# Side-chain swaps in a nanobody against a nucleotidyltransferase domain

A glutamate at the end of a helix was the landmark of this site, approached by aromatic and basic side chains of the starting nanobody. It belonged to the target, a polymerase beta nucleotidyltransferase domain-containing protein from the unclassified Parcubacteria group. All structures and binding outcomes here were computed, not measured.

Target sequence: MIKDEYIQQIKKVVEQVLGKKKVKVFLFGSATRQERFHDCGLGLVGKVSKPDVRRLQSIFEESVLPYKVDVVDFNQVSAVFKQNVFKQPIIWIKR

Starting nanobody: QVQLVESGGGLVQPGRSLRLSCAASGYTLKYKDVAWYRQAPGKQRELVASINFVDITKYADSVKGRFTISRDNGKNTVYLQMNSLKPEDTAVYYCNVIKRNYWGQGTQVTVSS

The two are predicted to dock like this:
Amino acid sequence: MIKDEYIQQIKKVVEQVLGKKKVKVFLFGSATRQERFHDCGLGLVGKVSKPDVRRLQSIFEESVLPYKVDVVDFNQVSAVFKQNVFKQPIIWIKR
Amino acid sequence: QVQLVESGGGLVQPGRSLRLSCAASGYTLKYKDVAWYRQAPGKQRELVASINFVDITKYADSVKGRFTISRDNGKNTVYLQMNSLKPEDTAVYYCNVIKRNYWGQGTQVTVSS
């Protein structure tokens, strides 16, 4: 599972970029379930904008975080993908 | 064309202060991991201080309590405030964007009586 110190750093970025926007944010994928993992998903739901997705992706790609953080706009994914993600553990970052 | 320009070095007496600046052009320092390194003659380059993408700071033991790294996003600049300077702080100081191969040219700091 992803370490709490990295969760807090991800939360800080999300707060700075999305602030008071009506966007909910959660961690998903192997980072929430597995002892060893390389990637974590960051899911965005609500009033998601493409500029914000790109900004978050760029920030995480250029950071020293030890994981690849994939920023995903859940308004643009299939219903099957959503269902599969929500059948597994998630960690809420911003409600 | 990314450029990092260090400034603020000089010759000072022990106990005095200097503030180094690292100004970036062609690259935005906001949300980036930036470090100050130093290299004294005959020695390996060593990490002095870093500020990460969410402004968490770290310091080498030899400078804790005396040096402070900070960022001004409005000026696209990272600073190193160096207080209570000692002769052992004499070095060329370099600014570095950690995830990239971006380095400045360095600024000389000399602490001598």

Numbering is sequential along each chain and follows no antibody scheme. The glutamate, Glu62, preceded a target loop of Ser63, Val64 and Leu65, beside a helix bearing Gln9 and Val13. The nanobody met this surface with its binding loops, CDR1 to CDR3. Each candidate carried swaps in the nanobody and was compared with the parent sequence, the best design up to that point.

1. Lys32Arg/Asp33Arg/Ile98Ser changed CDR1 and CDR3. Lys32 had rested on target Glu62, Asp33 had touched target Ser63 and hydrogen-bonded to the Val64 backbone, and Ile98 had grazed Val64. The model suggested lower affinity than before. No reliable binding pose emerged, and no single swap could be blamed.

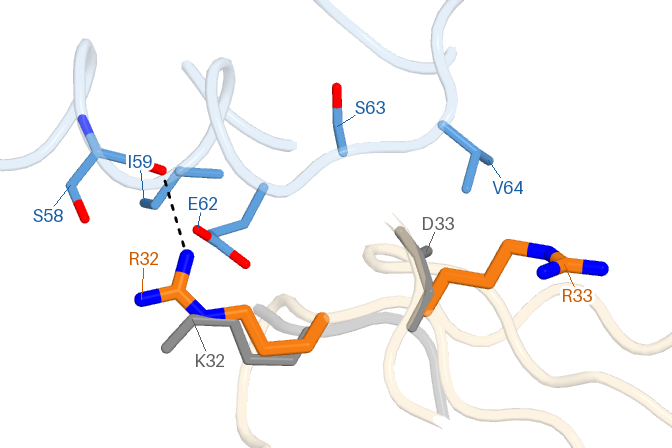
Asp33Arg and Lys32Arg near target Glu62, Ser63 and Val64, with old side chains gray, new ones orange and target residues blue. Throughout, dashed lines are the polar contacts of just the one model drawn; only those that persist from model to model count as bonds in the text.

2. Asp33Trp alone replaced the aspartate lying against target Ser63 and Val64. Relative to the parent sequence, predicted binding deteriorated. The complex was uncertain, but tryptophan probably could not reproduce the small carboxylate's hydrogen bond to the target backbone.

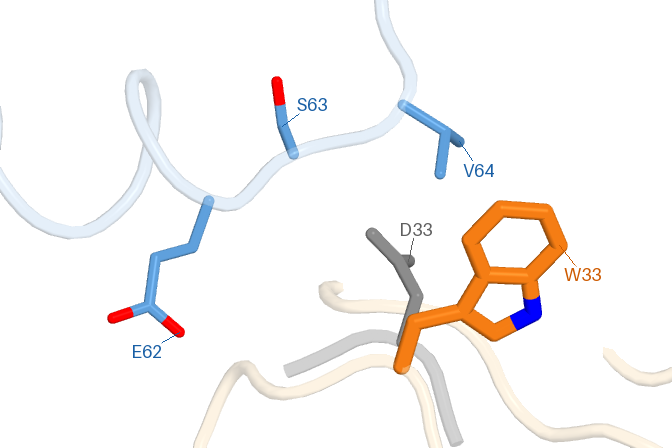
Asp33Trp beside target Glu62, Ser63 and Val64.

3. Phe53Asp, in CDR2, exchanged a ring that contacted target Val13, Ser63 and Leu65 for an acid. The target was expected to be bound less well than by the parent sequence. No dependable placement was found, perhaps because burying a charge on a greasy patch is costly.

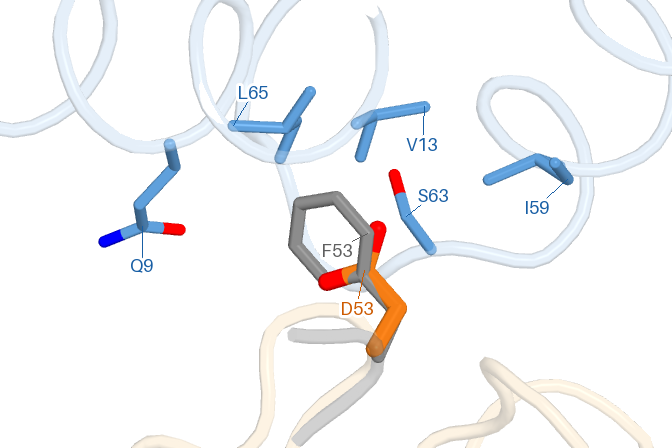
Phe53Asp overlaid on the earlier design's pose, with target Val13, Ser63 and Leu65.

4. Asn52Tyr enlarged a CDR2 residue that only brushed target Gln9. Modelled affinity fell. Without a trustworthy pose, contacts could not explain why.

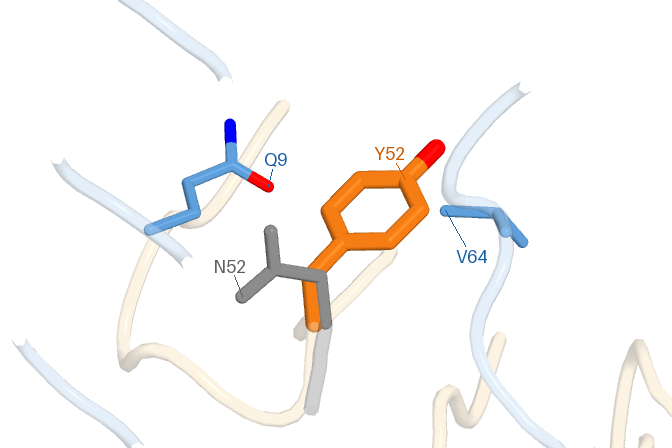
Asn52Tyr overlaid on the earlier design's pose, with target Gln9 and Val64.

5. Arg100Asn replaced the CDR3 arginine that formed a salt bridge with target Glu62. Predicted binding weakened against the parent sequence. The arrangement was unresolved, but losing the charge pair was a likely cause, since asparagine is short and neutral.

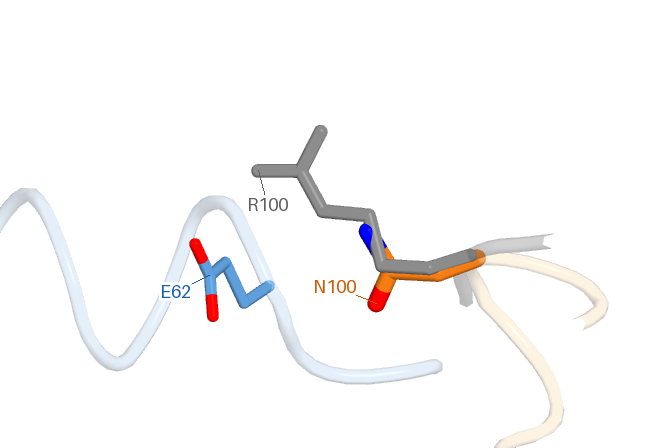
Arg100Asn beside target Glu62.

6. Tyr27Arg put a positive charge where a CDR1 tyrosine hydrogen-bonded to target Glu62. This candidate was expected to hold the target less well. It could not be placed with confidence, hinting that an opposite charge was no substitute for the tyrosine's geometry.

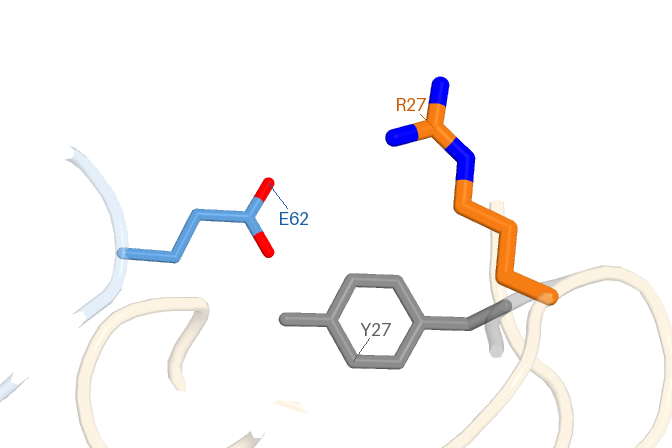
Tyr27Arg beside target Glu62.

7. Phe53Tyr added a hydroxyl to the ring lying on target Val13, Ser63 and Leu65. The model put affinity lower than before. It gave no firm pose; the hydroxyl may have been too bulky or polar for that patch.

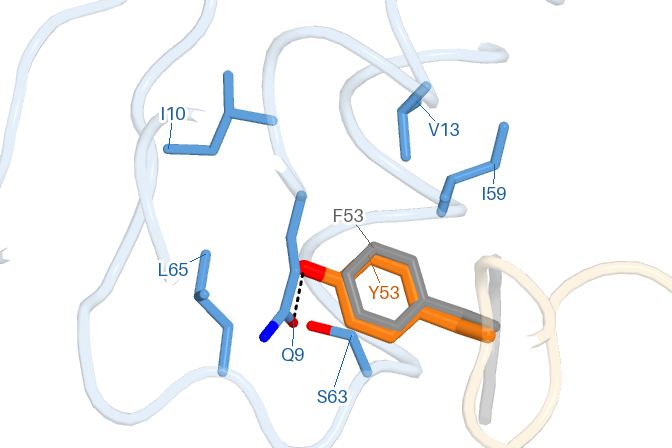
Phe53Tyr among target Val13, Ile59, Ser63 and Leu65.

8. Phe53Leu replaced the same ring with a smaller, branched hydrocarbon. Predicted binding improved greatly, and this became the parent sequence. Leu53 rested on target Val13, while binder Lys99 lost contact with target Ser63. Added contact therefore did not explain the gain; leucine possibly fitted more comfortably than a rigid ring.

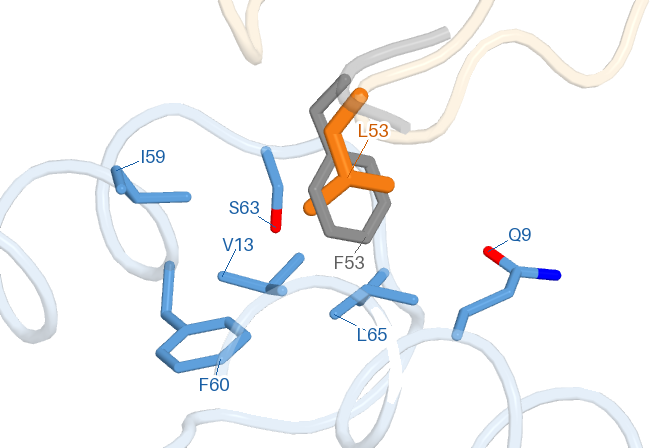
Phe53Leu among target Val13, Ile59, Phe60 and Leu65.

9. Tyr27Trp exchanged the tyrosine bonded to target Glu62 for a larger aromatic. The target was expected to be bound far less well than by the parent sequence. Trp27 made no lasting target contact. Together with the arginine result, this suggested that a well-placed hydroxyl mattered here.

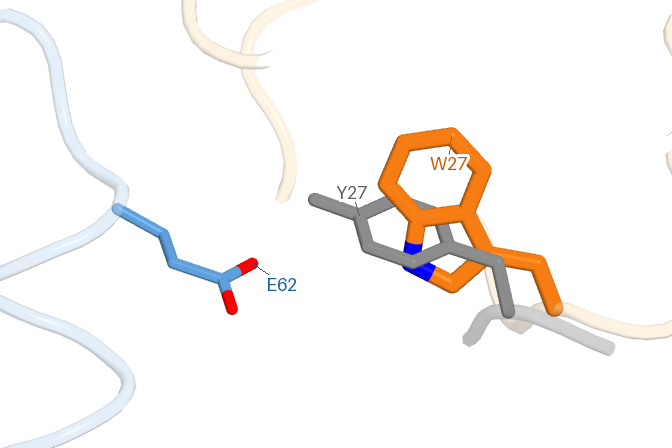
Tyr27Trp beside target Glu62.

10. Asn52Leu removed an amide that, in the current parent sequence, hydrogen-bonded to target Gln9. The model left affinity about where it was, and the swap was not kept. Leu52 only skimmed target Gln9 and Val64. Binder Tyr31 gained contact with target Val13, and binder Asp33 a hydrogen bond to Ser63, while binder Leu53 and Val54 lost their packing against Val13 and Gln9, respectively. These changes may have cancelled out.

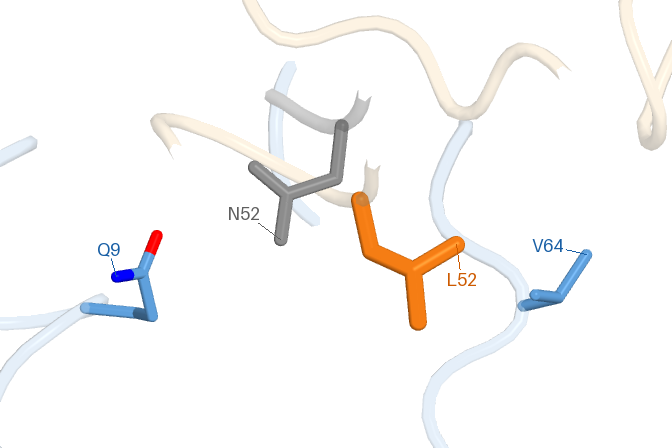
Asn52Leu with target Gln9 and Val64.

11. Lys99Arg altered a CDR3 lysine that leaned on target Glu62. Relative to the parent sequence, computed binding deteriorated. Yet Arg99 touched target Glu62, Ser63 and Val64 and hydrogen-bonded to the Ser63 backbone, so the contacts did not account for the result.

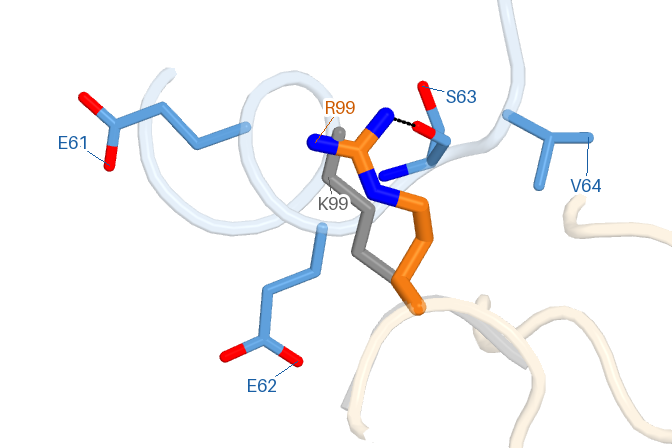
Lys99Arg near target Glu62, Ser63 and Val64.

12. Asp33Glu/Leu53Phe/Ile98Leu lengthened the acid bonded to the target Val64 backbone, restored the ring where leucine met Val13, and reshaped a side chain touching Val64. The target was predicted to be held far more weakly, and no credible pose emerged. Undoing Phe53Leu probably contributed, although the swaps were not separated here.

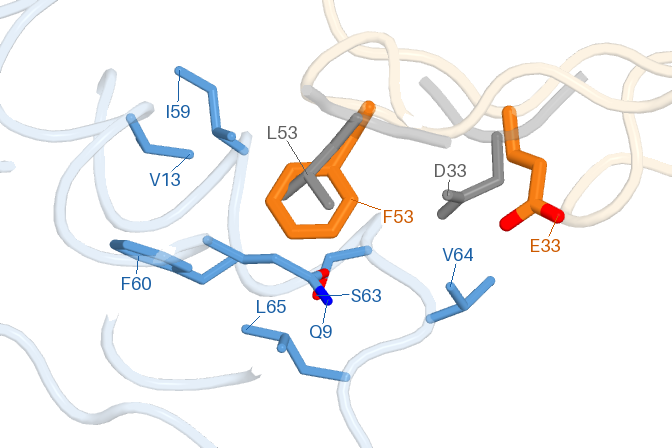
Leu53Phe and Asp33Glu with target Val13, Ser63, Val64 and Leu65.

13. Lys30Glu reversed a CDR1 charge. The lysine had no stable target contact, though it had lain near target Arg55 in the starting design. The model suggested higher affinity, and the swap joined Leu53 in the parent sequence. Glu30 formed a salt bridge with Arg55, apparently turning a possible repulsion into attraction.

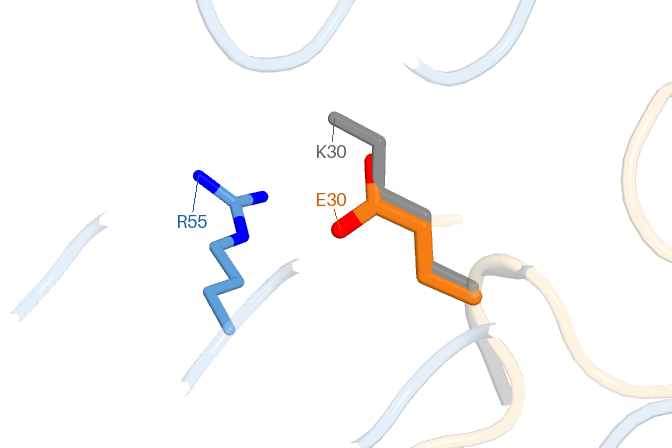
Lys30Glu beside target Arg55.

14. Asn52Gln lengthened the side chain that hydrogen-bonded to target Gln9. Predicted binding declined relative to the parent sequence. Gln52 bonded to the target Val64 backbone instead. The surrounding contacts shifted just as they had with Asn52Leu, so those shifts alone did not explain the decline.

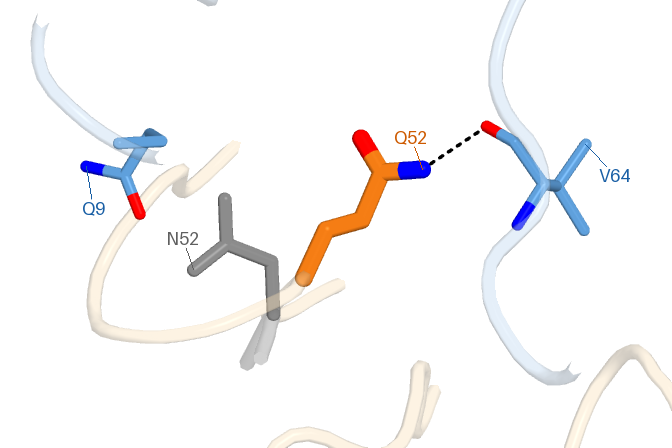
Asn52Gln with target Gln9 and Val64.

15. Asn52Trp/Ile56Leu/Ile98Lys changed the CDR2 asparagine and isoleucine that met target Gln9, and the CDR3 isoleucine against target Val64. The target was expected to be bound better, and all three swaps were carried forward. Trp52 lay on target Val64 and Leu65, Leu56 reached Glu5, Tyr6 and Gln9, and Lys98 still touched Val64. Binder Tyr31 and Asp33 gained the contacts seen with Asn52Leu, and Val54 stopped packing against target Gln9. Broader nonpolar contact may have helped, but no swap could be credited individually.

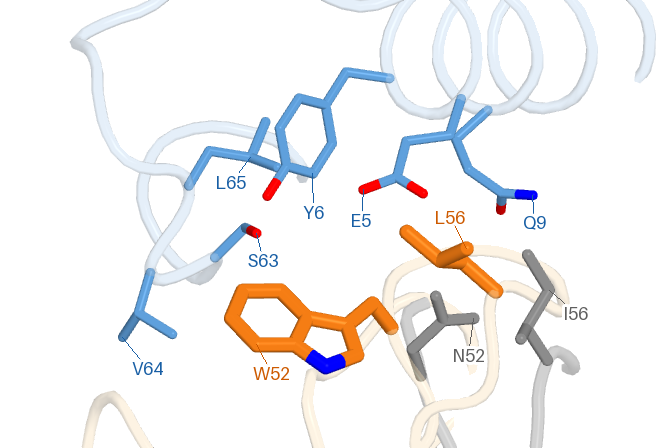
Ile56Leu and Asn52Trp with target Glu5, Tyr6, Gln9, Val64 and Leu65.

16. Leu53Val shortened a side chain that by now nestled among target Gln9, Val13, Phe60 and Leu65. The model put affinity far lower than before and offered no reliable pose. Valine probably could not reach into a hollow that suited leucine better than it did the larger rings or a charge.

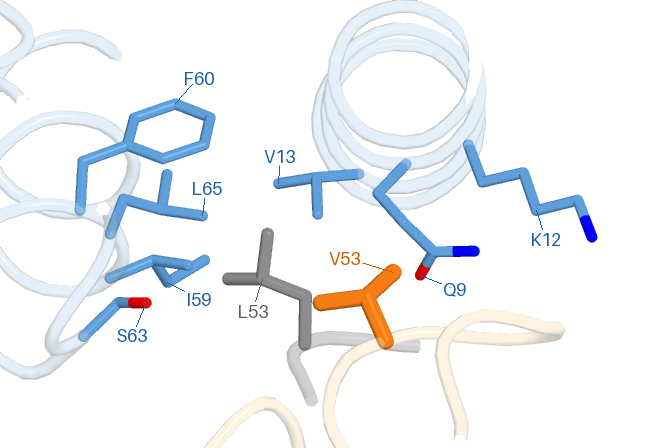
Leu53Val overlaid on the earlier design's pose, with target Gln9, Val13, Phe60 and Leu65.

The best design was candidate 15, carrying Lys30Glu/Asn52Trp/Phe53Leu/Ile56Leu/Ile98Lys. It was predicted to bind far better than the starting nanobody, with a confidently modelled interface.

Final sequence: QVQLVESGGGLVQPGRSLRLSCAASGYTLEYKDVAWYRQAPGKQRELVASIWLVDLTKYADSVKGRFTISRDNGKNTVYLQMNSLKPEDTAVYYCNVKKRNYWGQGTQVTVSS

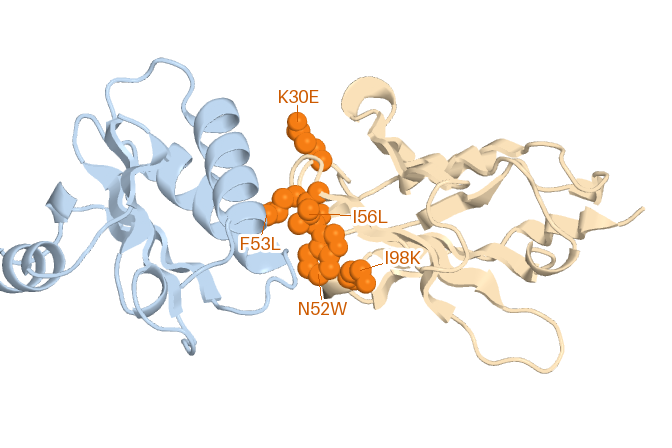
The whole final complex, with the target pale blue, the binder pale orange and side chains that differ from the start as orange spheres.

The predictions favored a binder with leucine at position 53, against target Val13, Phe60 and Leu65, and an acid at position 30, near target Arg55. The latter's salt bridge was not among the final model's contacts, so removing the lysine may have mattered too. They also favored keeping binder Tyr27 and Arg100 as hydrogen-bond and charge partners for target Glu62, and binder Asp33 for target Ser63 and the Val64 backbone. Binder Trp52, Leu56 and Lys98, covering the target's loop and neighboring helix, were supported only as a set.

The predictions disfavored aspartate, valine or an aromatic ring at binder position 53, tyrosine or glutamine at 52 in the backgrounds tried, arginine at 99, and every tested replacement of Tyr27, Asp33 or Arg100. Even conservative swaps could be costly, which suggested that this surface called for side chains of particular length and shape as well as suitable chemistry.